The binder covers a surface of a SpoVT-AbrB domain-containing protein from Chloroflexota where loops rich in serine and arginine adjoin hydrophobic side chains from strands and short helices. All structures, contacts and outcomes described here are computed predictions, and none is an experimental measurement.

Target sequence: MPQLEKGGKWVFGWSIVGVGGEIAIPPAAFSEYGFRVGSEVLFLRGSRRSGGLIIGLPERLAQSKISLQSRVIEQGCIEAGGRIKIPEIAGVNPGSRLLVVRGSRLALSFLAYGPIVEIAQNHPEIEIFV

Starting design, an 81-residue helical minibinder: PDEEEFREVKRHLRKIYDRLVRAVRRGDPGRIERALDDLNLVMWLFEDYFDEEMWELIRNRNEDSALRRIIERIKRFIESQ

Folding the sequences together gives this model.
């Protein structure tokens, strides 16, 4: 997967938001972040610049000394096929796509818009997951 | 730019700075890595406050002088208005 601008961020791919508000987590990201079917995860609000959300295992986020409780939107559970429902409060519409990038080692980033997403749109080799 | 958010970022960076300086003085690579993971998380939560040079430094944090430069840039951010 191409490494895009902005400090060598690693792109895992695009995840398409389904009609029910669910996405498939790209398999490489799923493995790297230690997700498993049935895992409880926390959703954190994305940045103002990129929107979307950040998803992490509670046990990984607990390693952080950063106070994150005020940024947690909701809790969710990874479903069969590595799929997860995006909370409505994240403001991500069905049919849109999220750019899945290696964020910190603690949590996976899902970008909705912004300069990284705009660059990625010019890279048709980026895999799409439905 | 939201002034309240800027103060929030500064608070996070002050804590990370203190942890990094302490970990470096102790020669504790595990604590250094954990503090850098937190920095990386803050950078993703508050993207607008970090320029391309900062992103390059965190990506290459295992290279010579990268850690020193990261610490210097955090300090400048904390001291900026």
């Amino acid at each position: 997967m191409p490494q895009l601008e902005k400090g060598g961020k690693w792109v895992f791919g695009w995840s398409i938001v389904g009609v029910g508000g669910e996405i498939a987590i790209p398999p490489a990201a799923f493995s790297e972040y230690g997700f498993r079917v049935g895992s409880e995860v926390l959703f954190l609000r994305g940045s103002r610049r990129s929107g979307g959300l950040i998803i992490g295992l509670p046990e990984r986020l607990a390693q952080s000394k950063i106070s994150l409780q005020s940024r947690v939107i909701e809790q969710g559970c990874i479903e069969a096929g590595g799929r997860i429902k995006i909370p409505e409060i994240a403001g991500v519409n069905p049919g849109s796509r999220l750019l899945v990038v290696r964020g910190s080692r603690l949590a996976l980033s899902f970008l909705a818009y912004g300069p990284i997403v705009e660059i990625a749109q010019n890279h048709p080799e980026i895999e799409i997951f439905v | 730019p939201d002034e309240e958010e800027f103060r929030e970022v500064k608070r996070h960076l002050r804590k990370i700075y203190d942890r990094l300086v302490r970990a470096v003085r102790r020669g504790d690579p595990g604590r250094i890595e954990r503090a850098l993971d937190d920095l990386n998380l803050v950078m993703w939560l508050f993207e607008d406050y970090f320029d391309e040079e900062m992103w390059e430094l965190i990506r290459n944090r295992n290279e010579d002088s990268a850690l020193r430069r990261i610490i210097e840039r955090i300090k400048r951010f904390i001291e900026s208005q």

Mutations are always in the binder. Each round is built on and compared with the current lead, initially the starting design.

Round 1 makes Leu41Val in helix 2 and is predicted to be deleterious. Valine keeps leucine's contact with target Leu68 and adds Leu106, but binder Asp37 no longer rests against target Arg105 and Leu106. The shorter, branched side chain may disturb how the helix sits.

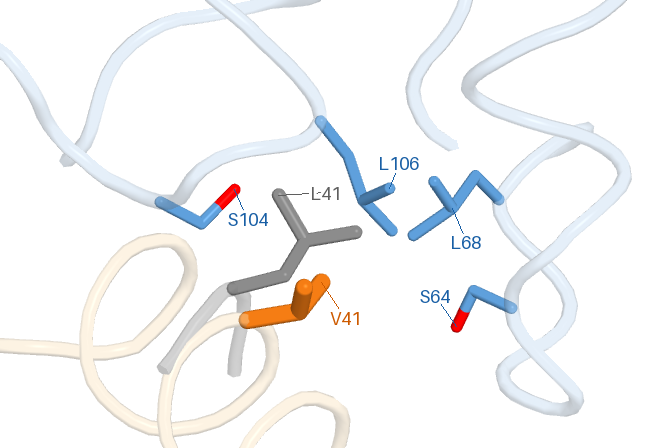
Leu41Val near target Ser64, Leu68, Ser104 and Leu106, with the old side chain gray, the new one orange and target residues blue. Dashes in these pictures mark polar contacts in a single prediction; the text goes by what most predictions agree on, which may be fewer bonds.

Round 2 pairs Asp38Glu in helix 2 with Asp48Arg in the following loop, and scores far below the current lead. Asp38 hydrogen-bonds to target Ser64 and the Lys65 backbone, while Asp48 forms a salt bridge with target Arg49. The mutant cannot be placed reliably. Lengthening one acid could spoil its hydrogen bonds, and reversing the other's charge invites repulsion, but the effects are not separated.

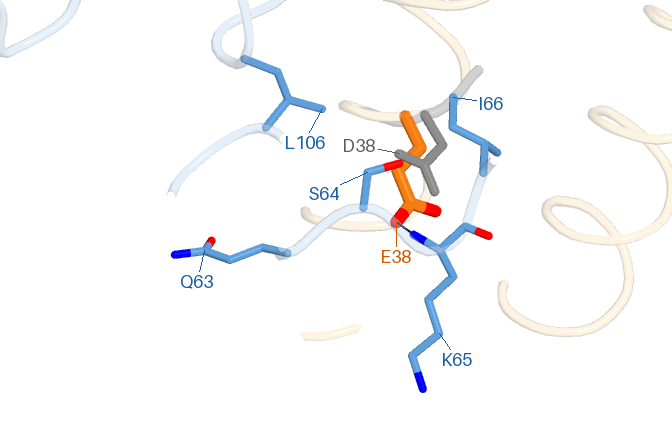
Asp38Glu with target Ser64, Lys65 and Ile66.

In round 3, Leu41Lys is predicted to be deleterious. The contact with target Leu68 disappears, lysine finds no consistent partner, and the binder adopts a different pose. A positive charge is probably unwelcome beside this hydrophobic patch.

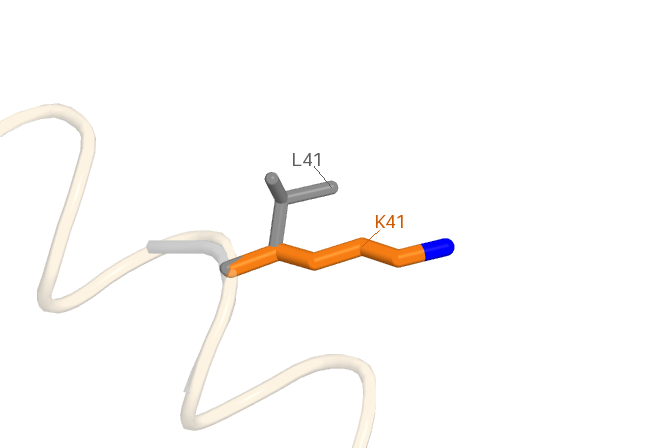
Leu41Lys, with the old binder overlaid on the new pose and no target residue near enough to draw.

Round 4 combines Arg19Asn in helix 1, Leu45Tyr in helix 2 and Phe46His just beyond it, and scores below the current lead. Tyr45 stays against target Ile54 and Arg71 and hydrogen-bonds to the Arg45 backbone, while His46 trades packing on target Arg71 for a hydrogen bond. However, Asn19 scarcely reaches target Lys65, and binder Val42 and Glu47 lose target Ile66 and Ser47, respectively. The new polar contacts apparently fail to compensate.

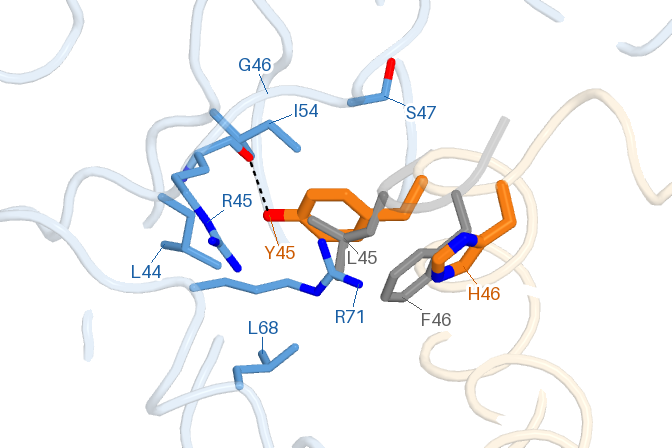
Leu45Tyr and Phe46His with target Arg45, Ile54 and Arg71.

Trp44Leu, in helix 2, is predicted to be neutral in round 5 and is not retained. Tryptophan spans target Lys9, Val101, Gly103, Leu111 and Ile116, whereas leucine meets Ile54, Gly103 and Ser109. A smaller hydrophobic group seems able to find alternative packing here.

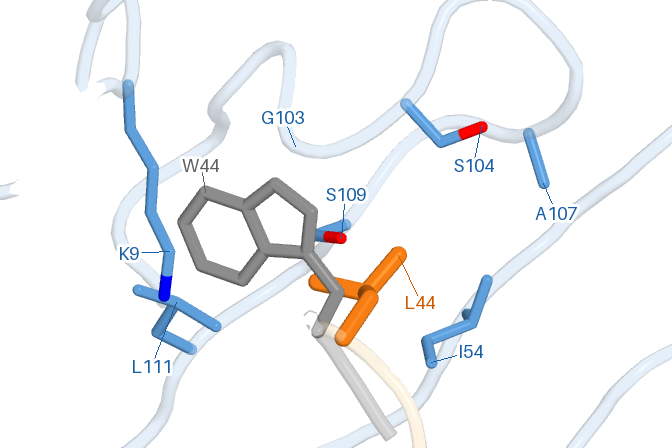
Trp44Leu with target Lys9, Ile54, Gly103, Ser109 and Leu111.

Round 6 introduces Trp55Gln in helix 3, which is predicted to be beneficial and becomes the current lead. Tryptophan lies against target Lys9, while glutamine only grazes Ile116. Binder Trp44 also loses target Lys9, and binder Arg59 no longer rests on target Gly7 and Gly8. These losses do not explain the gain, though they suggest that this packing is dispensable.

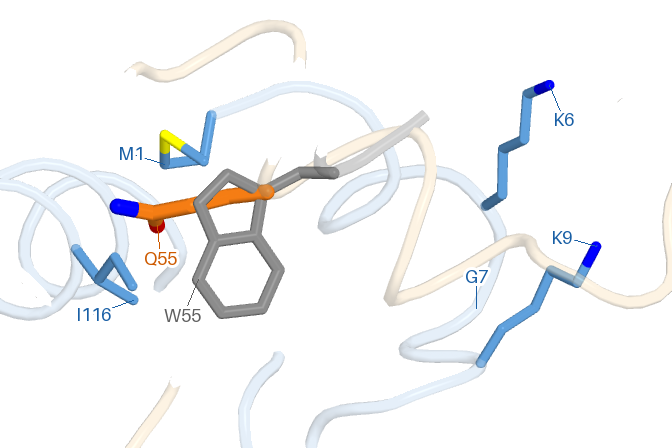
Trp55Gln with target Gly7, Lys9 and Ile116.

Round 7 revisits Trp44Leu together with Asn60Leu in helix 3, and scores below the current lead. Leu44 contacts target Ile54 and Gly103 but gives up Val101, Leu111 and Ile116, and position 60 loses a faint contact with target Lys9. Since Trp44Leu alone is neutral in round 5, Asn60Leu or the Gln55 background may account for the difference.

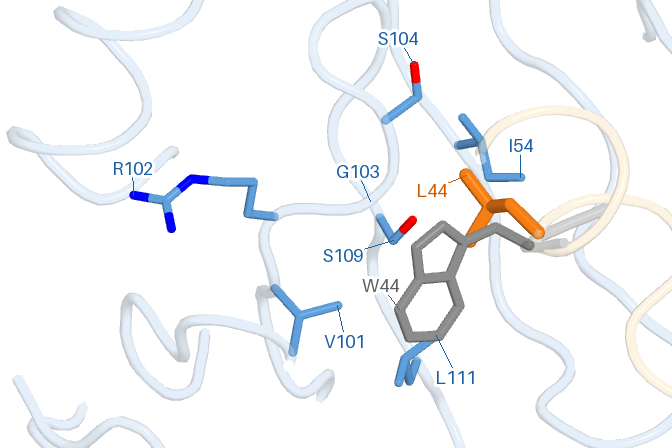
Trp44Leu with target Ile54, Val101, Gly103 and Leu111.

In round 8, Glu5Ile in helix 1 with Glu52Gln and Glu56Gln in helix 3 is predicted to be neutral, and the current lead stands. Binder Glu5 gives up salt bridges to target Arg48 and Arg71, while the other positions have little or no target contact before or after. Those bridges may contribute little, unless the other mutations offset their loss.

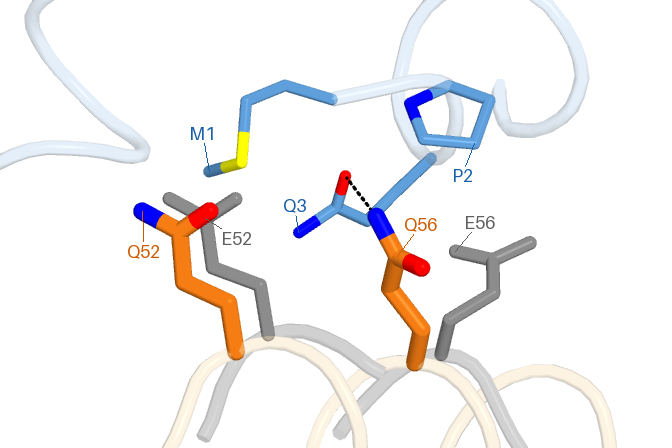
Glu52Gln and Glu56Gln with target Met1, Pro2 and Gln3.

Leu41His, in round 9, scores level with the current lead and is not kept. Histidine leaves target Leu68, lies against Leu106 and hydrogen-bonds to Ser64 and Ser104. The pose shifts, and binder Glu5 and Glu33 lose salt bridges to target Arg48 and Arg105, respectively. Unlike lysine, histidine finds polar partners, which may repay the lost contacts.

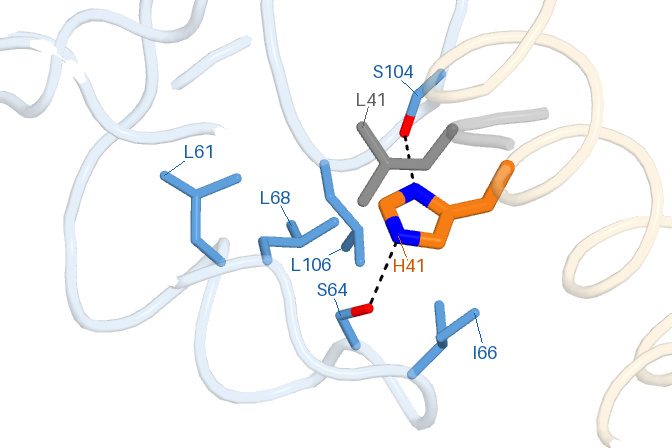
Leu41His with target Ser64, Leu68, Ser104 and Leu106.

Round 10 makes Trp44Asp and Glu56Arg, a pair predicted to be strongly deleterious. No dependable binding arrangement emerges. Glu56 only brushes the target's N-terminus, so the likelier cause is a carboxylate replacing the ring that covers target Val101, Leu111 and Ile116, although neither mutation is tested alone.

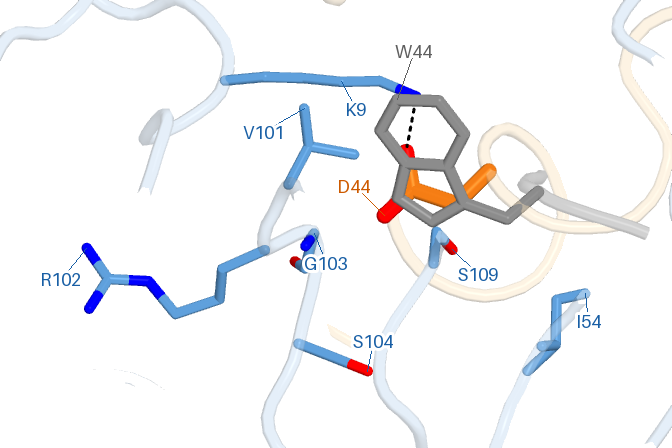
Trp44Asp with target Ile54, Val101, Gly103 and Ser109.

With Trp44Phe and Asp48Asn, round 11 scores below the current lead. Phenylalanine keeps target Val101 and Gly103 and adds Ser109, but misses Leu111 and Ile116. Asn48 hydrogen-bonds to the backbone of target Arg49 but cannot form the salt bridge. Either the smaller ring or the missing charge could be responsible.

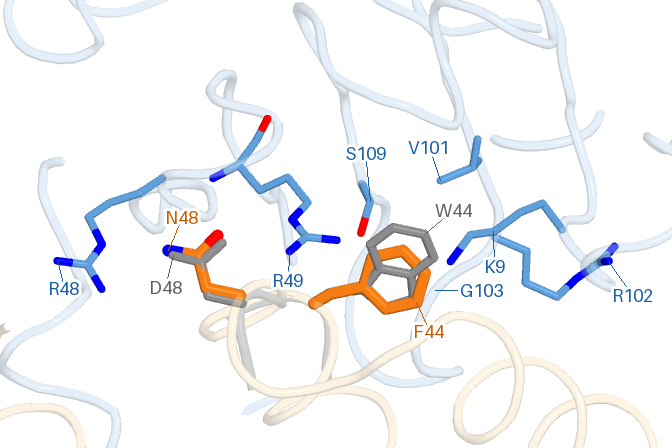
Trp44Phe and Asp48Asn with target Arg49, Val101, Gly103 and Ser109.

Round 12 joins Asn40His in helix 2 with Phe46Tyr, scores above the current lead and replaces it. Histidine gives up asparagine's hydrogen bond to the target Ser104 backbone but lies across both Gly103 and Ser104, a loop segment where small residues leave room for a flat ring. Tyr46 touches target Arg71 more lightly than phenylalanine does, and binder Asp48 gains a salt bridge with target Arg48. The gain cannot be assigned to either mutation alone.

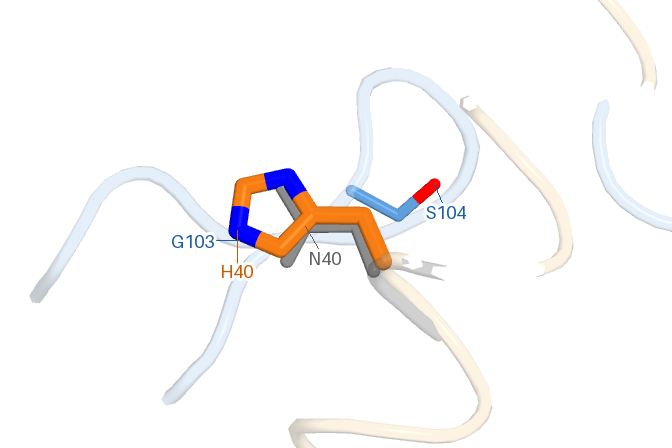
Asn40His with target Gly103 and Ser104.

His12Asn, in helix 1, is predicted to be deleterious in round 13. Both side chains contact target Ile66, but binder Leu41 loses its contact with target Ser104. The small amide perhaps covers isoleucine less well than a ring does.

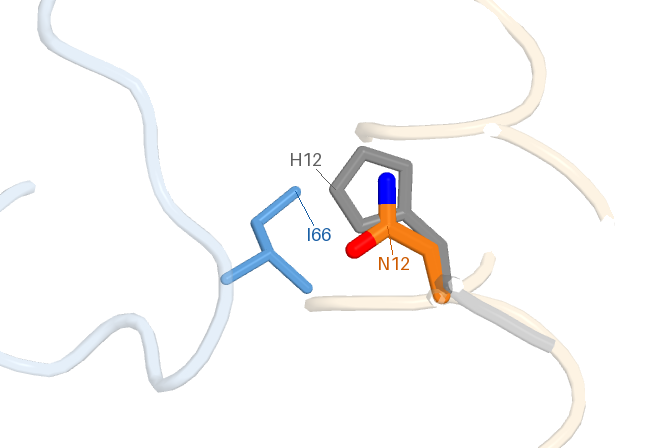
His12Asn with target Ile66.

Round 14 brings together Glu33Ser in helix 2, Leu45Met and Gln55Phe, which are predicted to be beneficial and are all carried forward. Ser33 replaces a salt bridge to target Arg105 with a hydrogen bond. Met45 keeps target Ile54 and Arg71 and also reaches Leu68, as suits a longer, flexible hydrophobic side chain. Phe55, like glutamine here, has no lasting target contact. Methionine's reach is a plausible explanation, but it is not isolated.

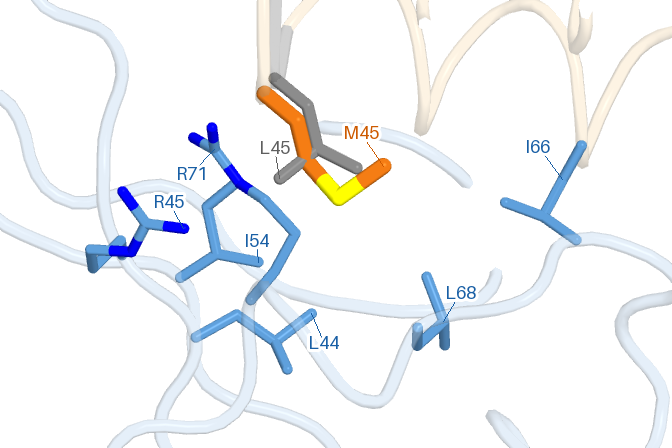
Leu45Met with target Ile54, Leu68 and Arg71.

Round 15 combines Tyr46Phe, Glu56Arg and the loop mutation Glu47Ala, and scores below the current lead. Either ring at position 46 rests against target Arg71, and position 56 loses only a marginal contact with target Lys6. The clearest loss is at position 47, where alanine cannot reproduce glutamate's hydrogen bonds to target Ser47 and Ser50 and no longer lies along Arg49.

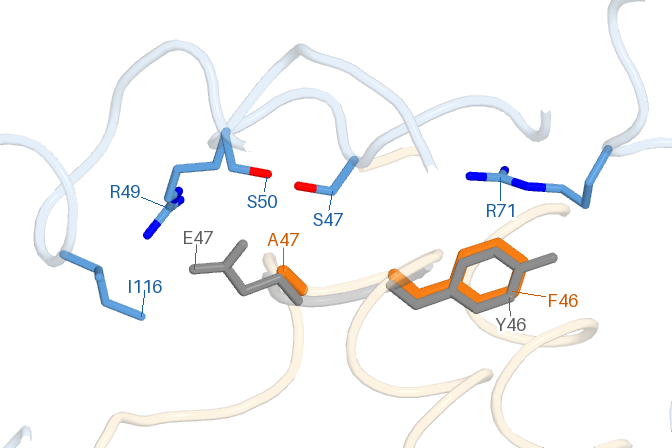
Glu47Ala and Tyr46Phe with target Ser47, Arg49, Ser50 and Arg71.

In round 16, Glu47Ala with Arg59Gly in helix 3 is predicted to be strongly deleterious. The same serine hydrogen bonds vanish, and binder Arg59's contact with target Trp10 goes too. Glycine also tends to destabilize helices, which may deepen the penalty.

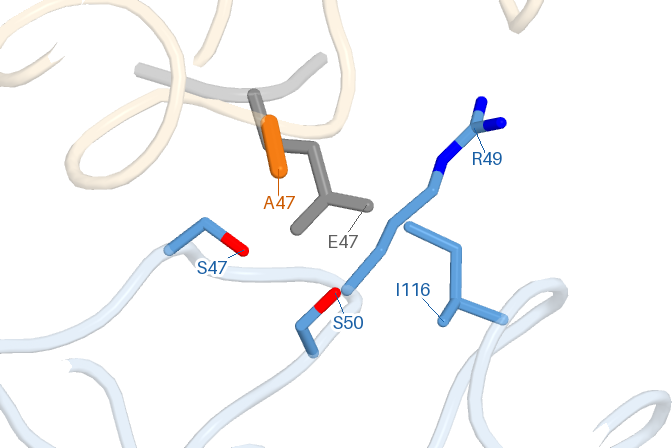
Glu47Ala with target Ser47, Arg49 and Ser50.

Ile16Phe, in helix 1, scores far below the current lead in round 17. Phenylalanine keeps target Ile66 and adds Lys65, and binder Leu41 now meets target Ile66 as well. The added contacts do not explain the drop, though the ring may crowd the binder's helices or the target loop.

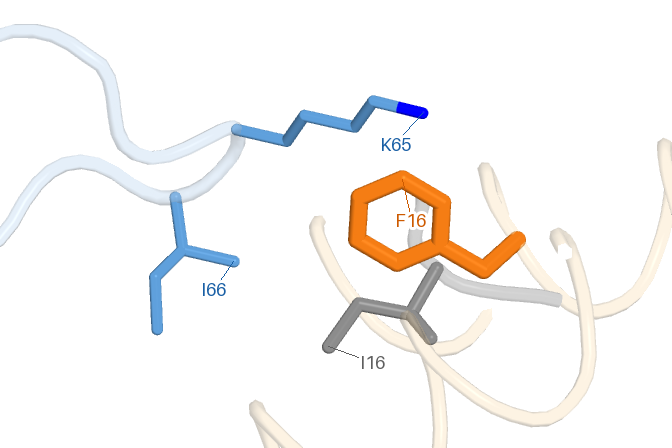
Ile16Phe with target Lys65 and Ile66.

Round 18 makes His40Asp, Met45Leu and Glu47Ala, together predicted to be strongly deleterious. Asp40 keeps target Ser104 but loses Gly103, Leu45 exchanges target Leu68 for Leu44, and Ala47 again lacks the serine hydrogen bonds. All three mutations may contribute.

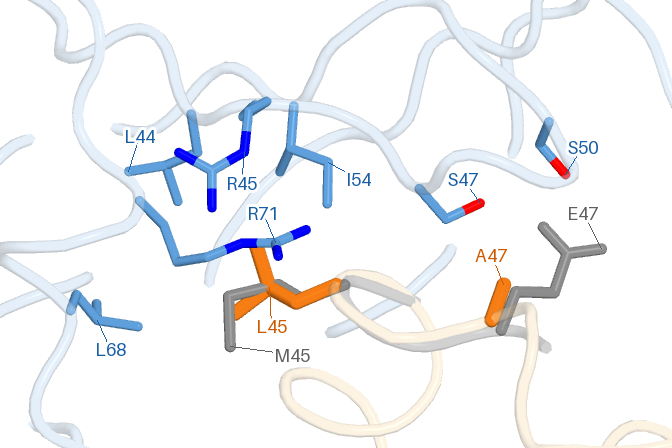
Met45Leu and Glu47Ala with target Leu44, Ser47, Ser50, Ile54 and Leu68.

The best design overall comes from round 14. It scores far above the starting design, has a confidently predicted interface, and carries Glu33Ser, Asn40His, Leu45Met, Phe46Tyr and Trp55Phe.

Final sequence: PDEEEFREVKRHLRKIYDRLVRAVRRGDPGRISRALDDLHLVMWMYEDYFDEEMFELIRNRNEDSALRRIIERIKRFIESQ

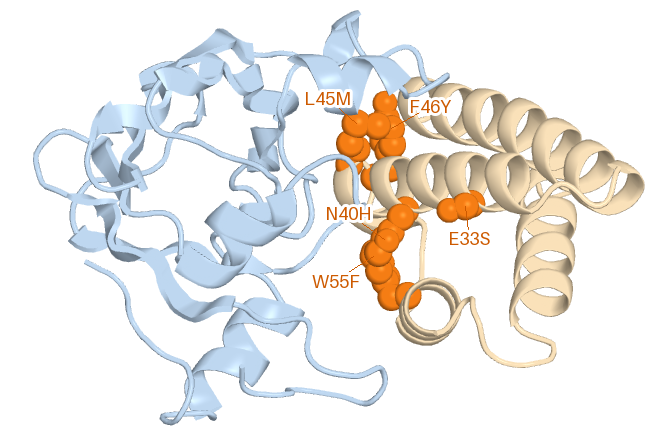
The final complex, with the target pale blue, the binder pale orange and side chains that differ from the start as orange spheres.

The predictions favor a binder whose second helix presents hydrophobic side chains: Trp44 over target Val101, Leu111 and Ile116, Met45 against target Ile54, Leu68 and Arg71, and Leu41 against target Leu68. Leucine at 44 and histidine at 41 are each tolerated as single mutations. Binder His40 covers target Gly103 and Ser104, while binder His12 and Ile16 meet target Ile66.

Around this center, the predictions favor acidic side chains: Asp37 at target Arg105, Asp38 at target Ser64 and the Lys65 backbone, Glu47 at target Ser47 and Ser50, and Asp48 at target Arg48 and Arg49. This evidence is less direct, since Asp37 is never mutated and the others change only in combinations, although every design with Glu47Ala scores lower. The predictions argue against valine or lysine at binder position 41, asparagine at 12, phenylalanine at 16, tryptophan at 55 and, probably, an acid at 44.